# Shaping a minibinder against an AMIN domain-containing protein

A phenylalanine, its ring lying on a strand near an aspartate and a tyrosine, is the landmark of this site. The target is an AMIN domain-containing protein from Bdellovibrionota, possibly a single domain of it, and the binder has 76 residues.

Target sequence: MMRLLFITLLMSLPVLAQNLMEERIWKVAPRKKSIFLDSGVFHHNSDLRNAAITSVRSSATPGQGYERVVIDFNSASIPKIYGHISPKDQKITVDFFGASIGTSQPQLKSSKNVKTIDFINVDGKSITMDLSMKGKASFDIFYLENPGRLVIDIR

Starting binder: MVRKLVSVRVDGDRFFLEFEDGRTAEAVPEEGYSPEIMLKKLKVRGYVPNAYAEEGDKSILVFYNRKTDSPYLIKV

The predicted pose of the binder on its target:
């Protein structure tokens, strides 16, 4: 009886590590795919070195069932990014490489799903953006060009 | 397969991994990102090496933040 409980306890450790291997890792699409995910890693390769974040906006679109957050760039495309959706933290962290933000950091005045947005300068070469959610959410993430925009649809 | 990481260091365009059992390995980010900048960002945010996981042709480095109890994954 005690040996069975001990074996059961030992088996629980590999499940956590196995769950991490099930995480999706995908390339950001150049158009909306309407695939909402609640965890994972997204990335975009780019040769841009001097993209500037000019604004962050949100809108709720009735009838579509999601809120849209847009990060605007003053460039034709978006920079190289590496993003992580953490359901445990209720947060999206997006690393922008070769990117800058002005001294007046953009804020969302109000949002249905976003509690806070924070920008962190890293070594003058990249920006990290943290979007903290008010609650449990899922995300459809894509980019647009001319000008560069990273779009995060939140449901 | 999951292996516990003891340390991660960077040399050029590569991560150099050391595991708990004394074995070592090399890895690069799949998308050609700078390992130096990625590791620096993780350190600033309080992430430490945690694990390497591999299954089939998918491999990830797992970093862990004890303050937020959250992982950060890098595909390699």
């Amino acid at each position: 009886m005690m040996r069975l409980l001990f074996i059961t306890l030992l088996m629980s450790l590999p499940v956590l590590a196995q769950n991490l291997m099930e995480e999706r890792i995908w390339k950001v699409a150049p158009r909306k795919k309407s695939i909402f995910l609640d965890s994972g890693v997204f990335h975009h390769n780019s040769d841009l070195r001097n993209a500037a974040i000019t604004s962050v906006r949100s809108s709720a679109t009735p009838g579509q069932g999601y809120e849209r957050v847009v990060i605007d760039f003053n460039s034709a495309s978006i920079p190289k990014i590496y993003g992580h959706i953490s359901p445990k933290d209720q947060k999206i962290t997006v690393d922008f490489f070769g990117a800058s933000i002005g001294t007046s950091q953009p804020q969302l005045k109000s949002s249905k799903n976003v509690k806070t947005i924070d920008f962190i300068n890293v070594d003058g070469k990249s920006i990290t953006m943290d979007l903290s959610m008010k609650g449990k959410a899922s995300f459809d993430i894509f980019y647009l060009e001319n000008p560069g925009r990273l779009v995060i649809d939140i449901r | 397969m999951v292996r516990k990481l003891v340390s991660v260091r960077v040399d050029g365009d590569r991560f150099f991994l050391e595991f708990e059992d004394g074995r070592t390995a090399e890895a690069v980010p799949e998308e050609g990102y700078s390992p130096e900048i990625m590791l620096k960002k993780l350190k600033v945010r309080g992430y430490v090496p945690n694990a390497y996981a591999e299954e089939g042709d998918k491999s990830i480095l797992v970093f862990y933040n004890r303050k937020t109890d959250s992982p950060y994954l890098i595909k390699v």

Every structure here is predicted, and every binding outcome is computed from those structures rather than measured. Each mutant carries one substitution in the binder and is compared with the current lead, initially the starting design.

## Mutant 1

Q: What does K to P at position 75 do?

A: Predicted binding is reduced. In the binder's seventh strand, K75 rests against target I25 and makes a backbone hydrogen bond to target Y82. Proline yields no reliable placement, probably because it disrupts the strand's backbone pairing.

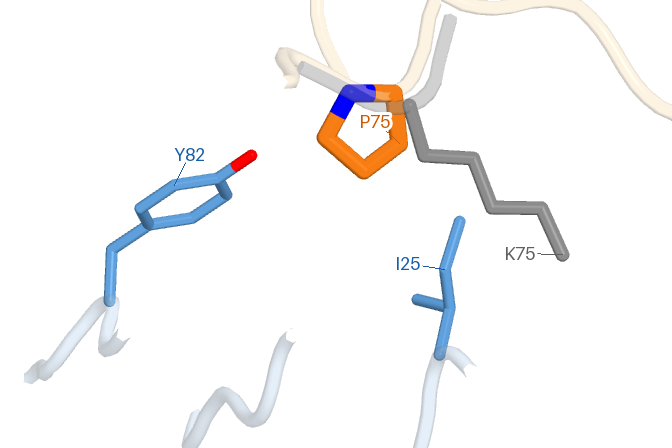
K to P at position 75 near target I25 and Y82, with the old side chain gray, the new one orange and target residues blue. The close-ups each come from a single predicted structure, whose polar contacts are dashed; the text goes by what most predictions agree on, which may be fewer bonds.

## Mutant 2

Q: How does E to L at position 31 fare?

A: Computed binding is essentially unchanged. Both side chains lie against target H43 from a binder loop, so the charge seems dispensable. Small contact gains elsewhere make no clear difference, and E31 stays.

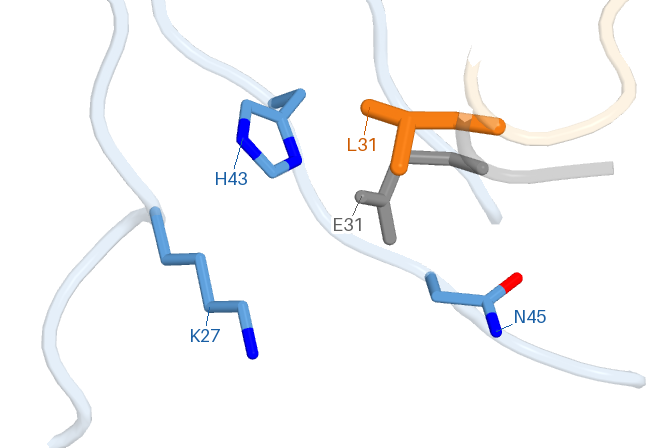
E to L at position 31, with target K27, H43 and N45.

## Mutant 3

Q: What follows from K to E at position 67?

A: The modelled interface improves greatly, and this mutant becomes the current lead. Neither loop residue contacts the target consistently. Elsewhere, binder E31 gains a backbone hydrogen bond to target N45, among other shifts. The charge reversal may act indirectly, but the contacts do not explain so large a gain.

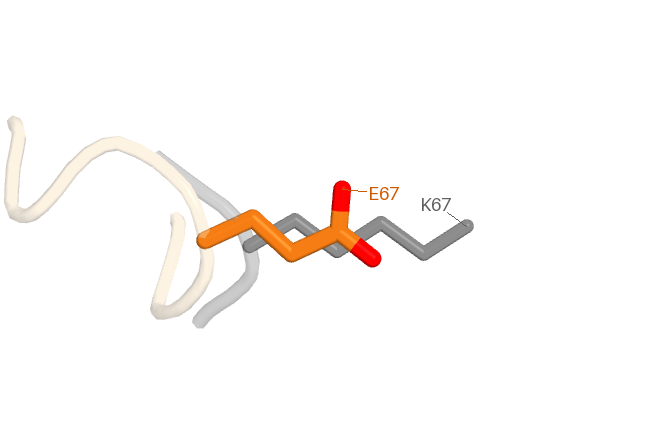
K to E at position 67, with no target residue close enough to draw.

## Mutant 4

Q: What happens with M to R at position 38?

A: Computed binding goes down sharply. From the binder's helix, M38 lies against target Y82 and F97. Arginine reaches the same rings, but probably pays for bringing a charge into a nonpolar patch. Backbone hydrogen bonds to target N45 and H84 also disappear.

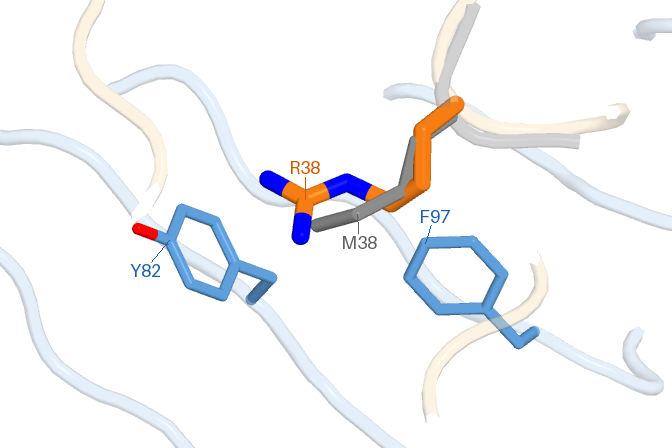
M to R at position 38, with target Y82 and F97.

## Mutant 5

Q: And M to E at position 38?

A: This is a far poorer predicted binder. Methionine's fit against target Y82 and F97 gives way to a complex the model cannot settle. With both charges faring badly, this patch appears to need a nonpolar partner, and M38 stays.

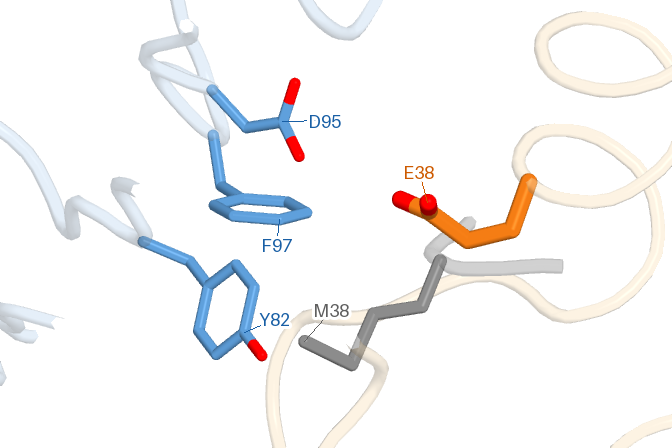
M to E at position 38, with target Y82, D95 and F97.

## Mutant 6

Q: What is the effect of Y to F at position 72?

A: The modelled interface deteriorates severely. Y72, in the binder's seventh strand, touches target Y82 and H84 and hydrogen-bonds to target D95. Phenylalanine lacks only the hydroxyl, yet gives no dependable arrangement, suggesting that the bond to D95 is an anchor.

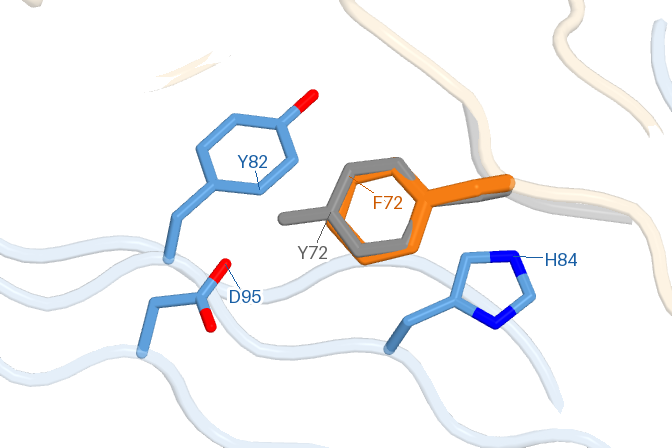
Y to F at position 72, with target Y82, H84 and D95.

## Mutant 7

Q: How does the model respond to L to Y at position 73?

A: The mutant is much less likely to bind, by the model. Binder L73 nestles among target L20, E23 and V41, with backbone hydrogen bonds to target Y82 and H84. Tyrosine keeps those neighbours but presses against H84 and loses the bond to it. The larger ring probably pushes the strand out of position.

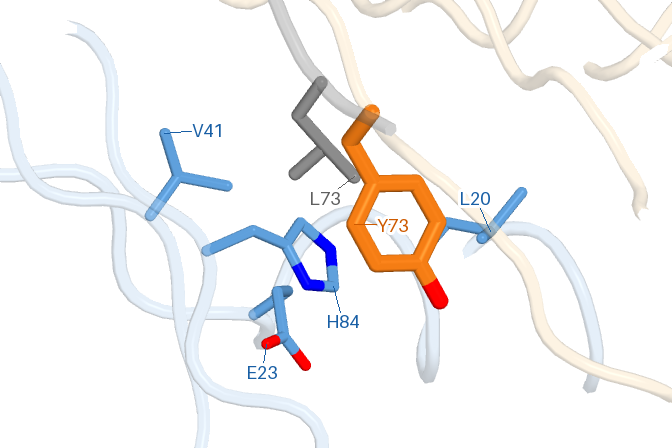
L to Y at position 73, with target L20, E23, V41 and H84.

## Mutant 8

Q: What comes of I to Q at position 60?

A: Predicted binding is greatly reduced. I60, in the binder's sixth strand, meets L20 and M21 on a target helix. With glutamine the placement becomes uncertain, plausibly because a polar amide suits these greasy side chains poorly.

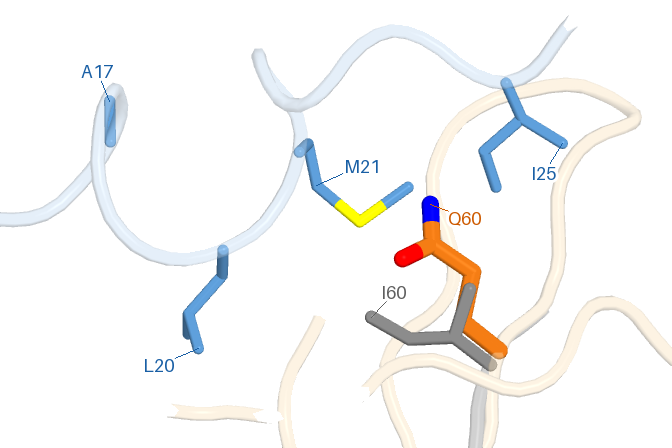
I to Q at position 60, with target A17, L20, M21 and I25.

## Mutant 9

Q: What does A to W at position 53 change?

A: Computed binding drops steeply. A53, in the binder's fifth strand, sits against target M21. Tryptophan leaves no convincing complex, probably because its double ring cannot fit where a methyl group does.

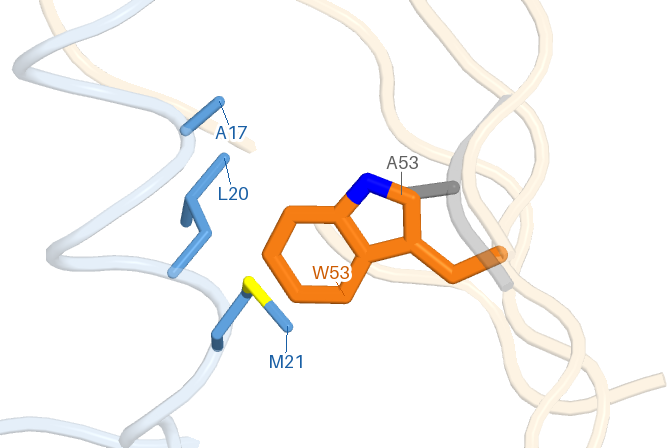
A to W at position 53, with target A17, L20 and M21.

## Mutant 10

Q: How does I to T at position 74 turn out?

A: The modelled interface deteriorates markedly. Binder I74 only grazes target Y82, yet with threonine the model finds no firm placement. That light contact hardly explains the loss; isoleucine may instead support the binder's seventh strand.

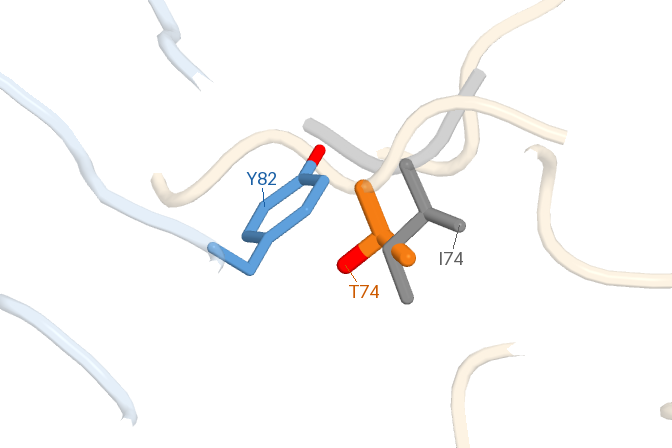
I to T at position 74, with target Y82.

## Mutant 11

Q: What results from L to V at position 42?

A: Predicted binding is improved, and V42 joins E67 in the current lead. Neither side chain holds a lasting target contact. Nearby in the binder's helix, however, R45 moves away from the like-charged target K91 and regains a salt bridge to target D95, while K41 gains a hydrogen bond to the backbone of target F96. The smaller residue may let the helix settle differently.

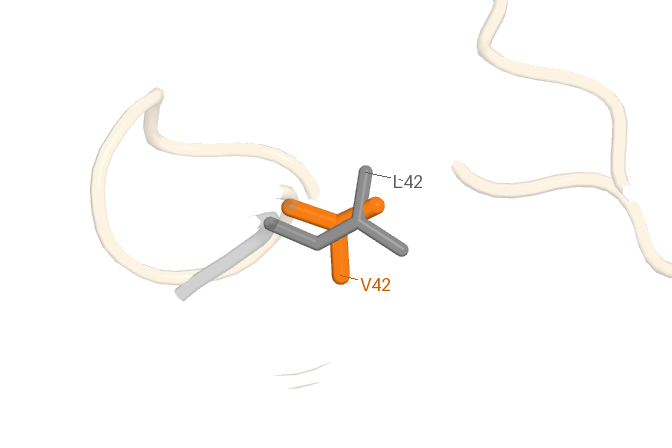
L to V at position 42, with no target residue close enough to draw.

## Mutant 12

Q: Where does K to F at position 41 take the design?

A: Computed binding goes up, and this mutant is now the current lead. From the binder's helix, lysine touches target D95, F97 and V122 and hydrogen-bonds to target F96, S126, I127 and T128. Phenylalanine gives up those bonds but covers D95, F97, V122 and S126 through T128. Broad ring contact apparently serves this surface better than a charged tip. Binder R45 also gains a hydrogen bond to target T128.

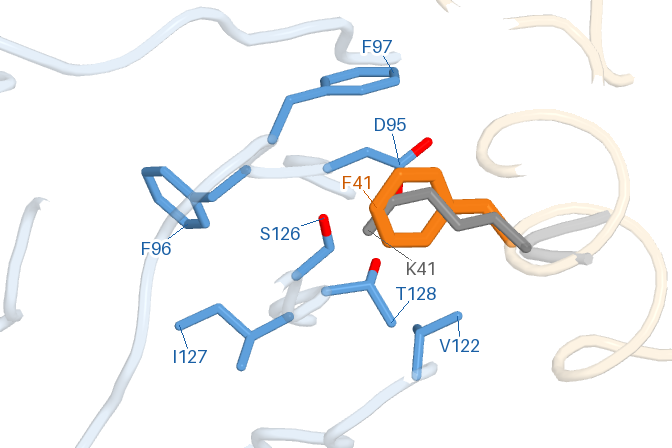
K to F at position 41, with target D95, F97, V122 and S126 through T128.

## Mutant 13

Q: What about I to M at position 37?

A: Predicted binding is about the same. Both helix residues lie against target F97. Methionine also reaches target V122, but binder K40 loses its contact there, so the changes may cancel. I37 stays.

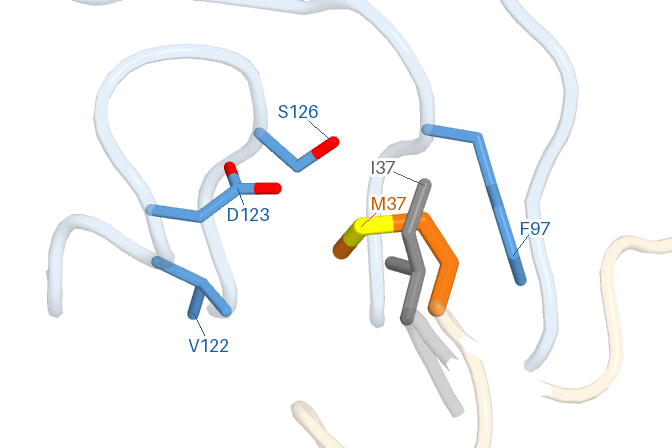
I to M at position 37, with target F97, V122, D123 and S126.

## Mutant 14

Q: What does E to R at position 54 bring?

A: The modelled interface holds steady. Either residue in the binder's fifth strand merely brushes target M21, so charge seems to matter little here. E54 is retained.

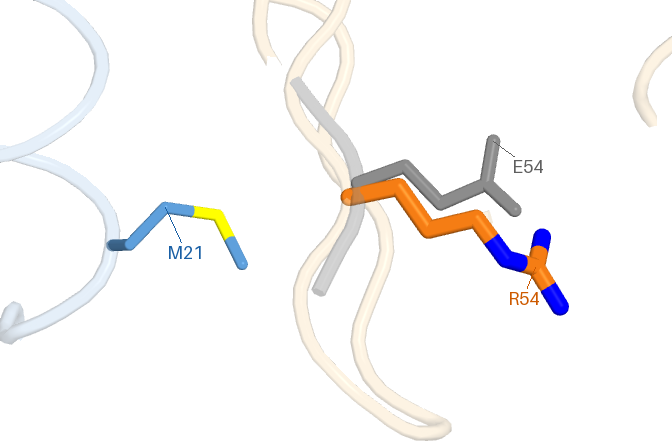
E to R at position 54, with target M21.

## Mutant 15

Q: How does N to E at position 50 compare?

A: The mutant is about as likely to bind, by the model. In the binder's fifth strand, asparagine skims target L13 and glutamate leans on it more fully. This brings no clear benefit, and N50 stays.

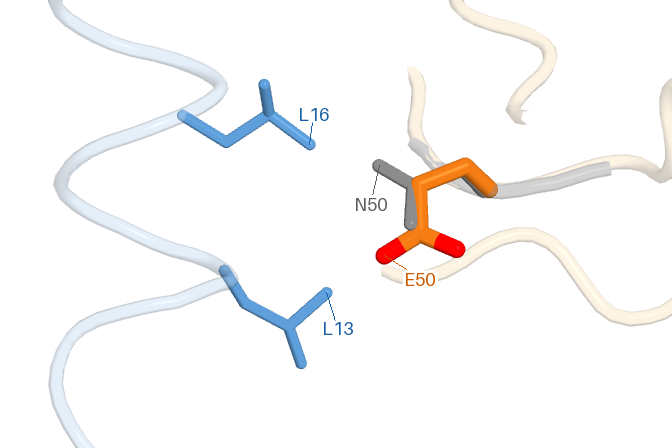
N to E at position 50, with target L13 and L16.

## Mutant 16

Q: What happens with Y to F at position 33?

A: Computed binding shows no real change. This binder loop residue loses its hydrogen bonds to the backbone of target H44 and I81, but its ring still contacts target K80, I81, Y82 and F97. Unlike at position 72, the ring appears sufficient. The current lead keeps Y33.

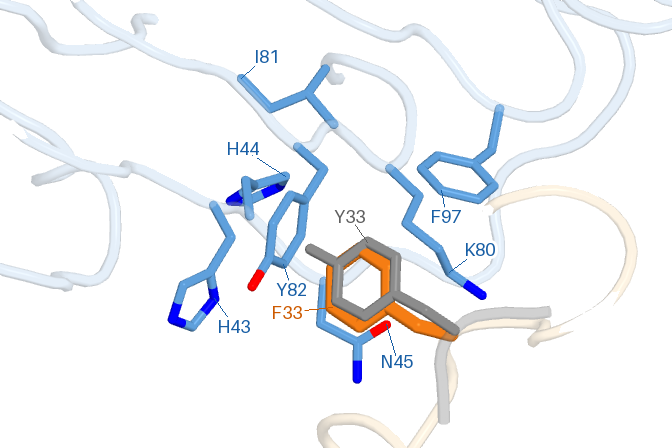
Y to F at position 33, with target H44, K80, I81, Y82 and F97.

## Mutant 17

Q: What is the effect of N to S at position 50?

A: Predicted binding is effectively unchanged. Serine gives up asparagine's faint contact with target L13. Since neither more nor less contact matters, this position looks peripheral, and N50 remains.

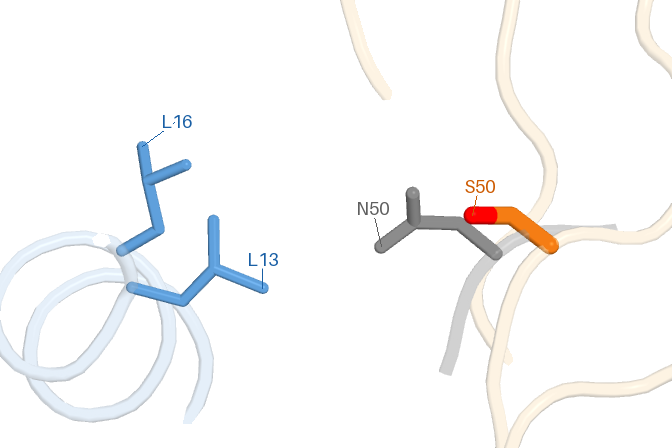
N to S at position 50, with target L13 and L16.

## Mutant 18

Q: What follows from F to L at position 41?

A: This is a poorer predicted binder. Leucine still meets target D95, F97, V122 and T128 but no longer reaches target S126 and I127, and gains elsewhere do not compensate. Being nonpolar seems insufficient without the ring's breadth, so F41 stays.

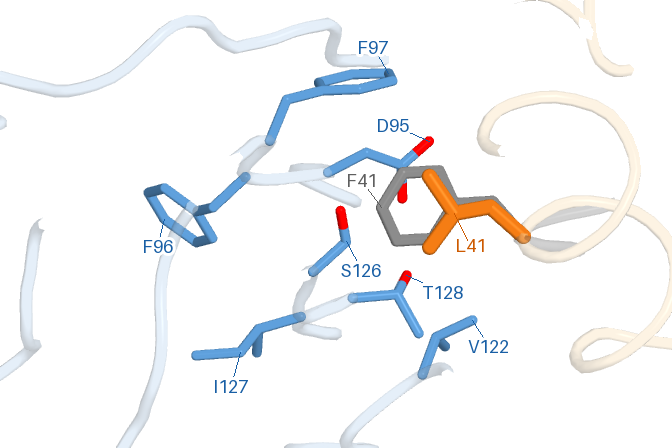
F to L at position 41, with target D95, F97, V122 and S126 through T128.

## The resulting design

Mutant 12 is the best overall, combining K to E at position 67, L to V at position 42 and K to F at position 41. It is a far better predicted binder than the start, with a confidently modelled interface.

Final binder: MVRKLVSVRVDGDRFFLEFEDGRTAEAVPEEGYSPEIMLKFVKVRGYVPNAYAEEGDKSILVFYNRETDSPYLIKV

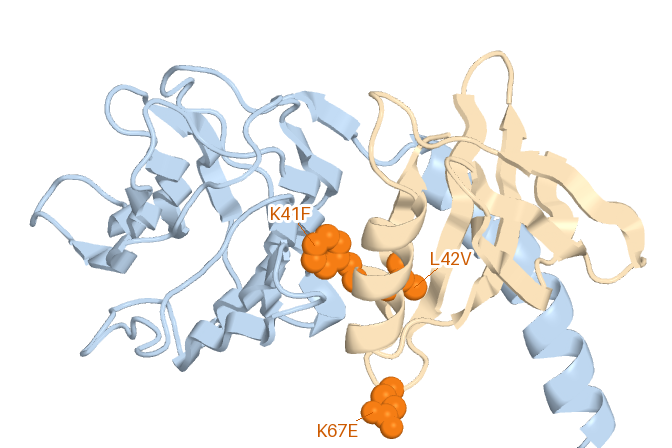
The final complex, with the target pale blue, the binder pale orange and the side chains that differ from the start as orange spheres.

## What this target wants

The predictions favor nonpolar cover for target Y82 and F97, supplied by an aromatic ring at binder position 33, isoleucine or methionine at 37, and methionine at 38. At binder position 41, they prefer phenylalanine to lysine or leucine.

In the binder's seventh strand, they favor Y72 with its hydroxyl bonded to target D95, L73 and K75 pairing with the target backbone, and I74 between them. Against target L20 and M21, they favor a nonpolar residue at binder position 60 and a small one at 53. Binder E67 and V42 help in the model without steady target contact, while positions 31, 50 and 54 tolerate the substitutions tried.

The modelled outcomes argue against charge at binder position 38, polar side chains at 60 and 74, bulky rings at 53 and 73, proline at 75, and removing the hydroxyl at 72.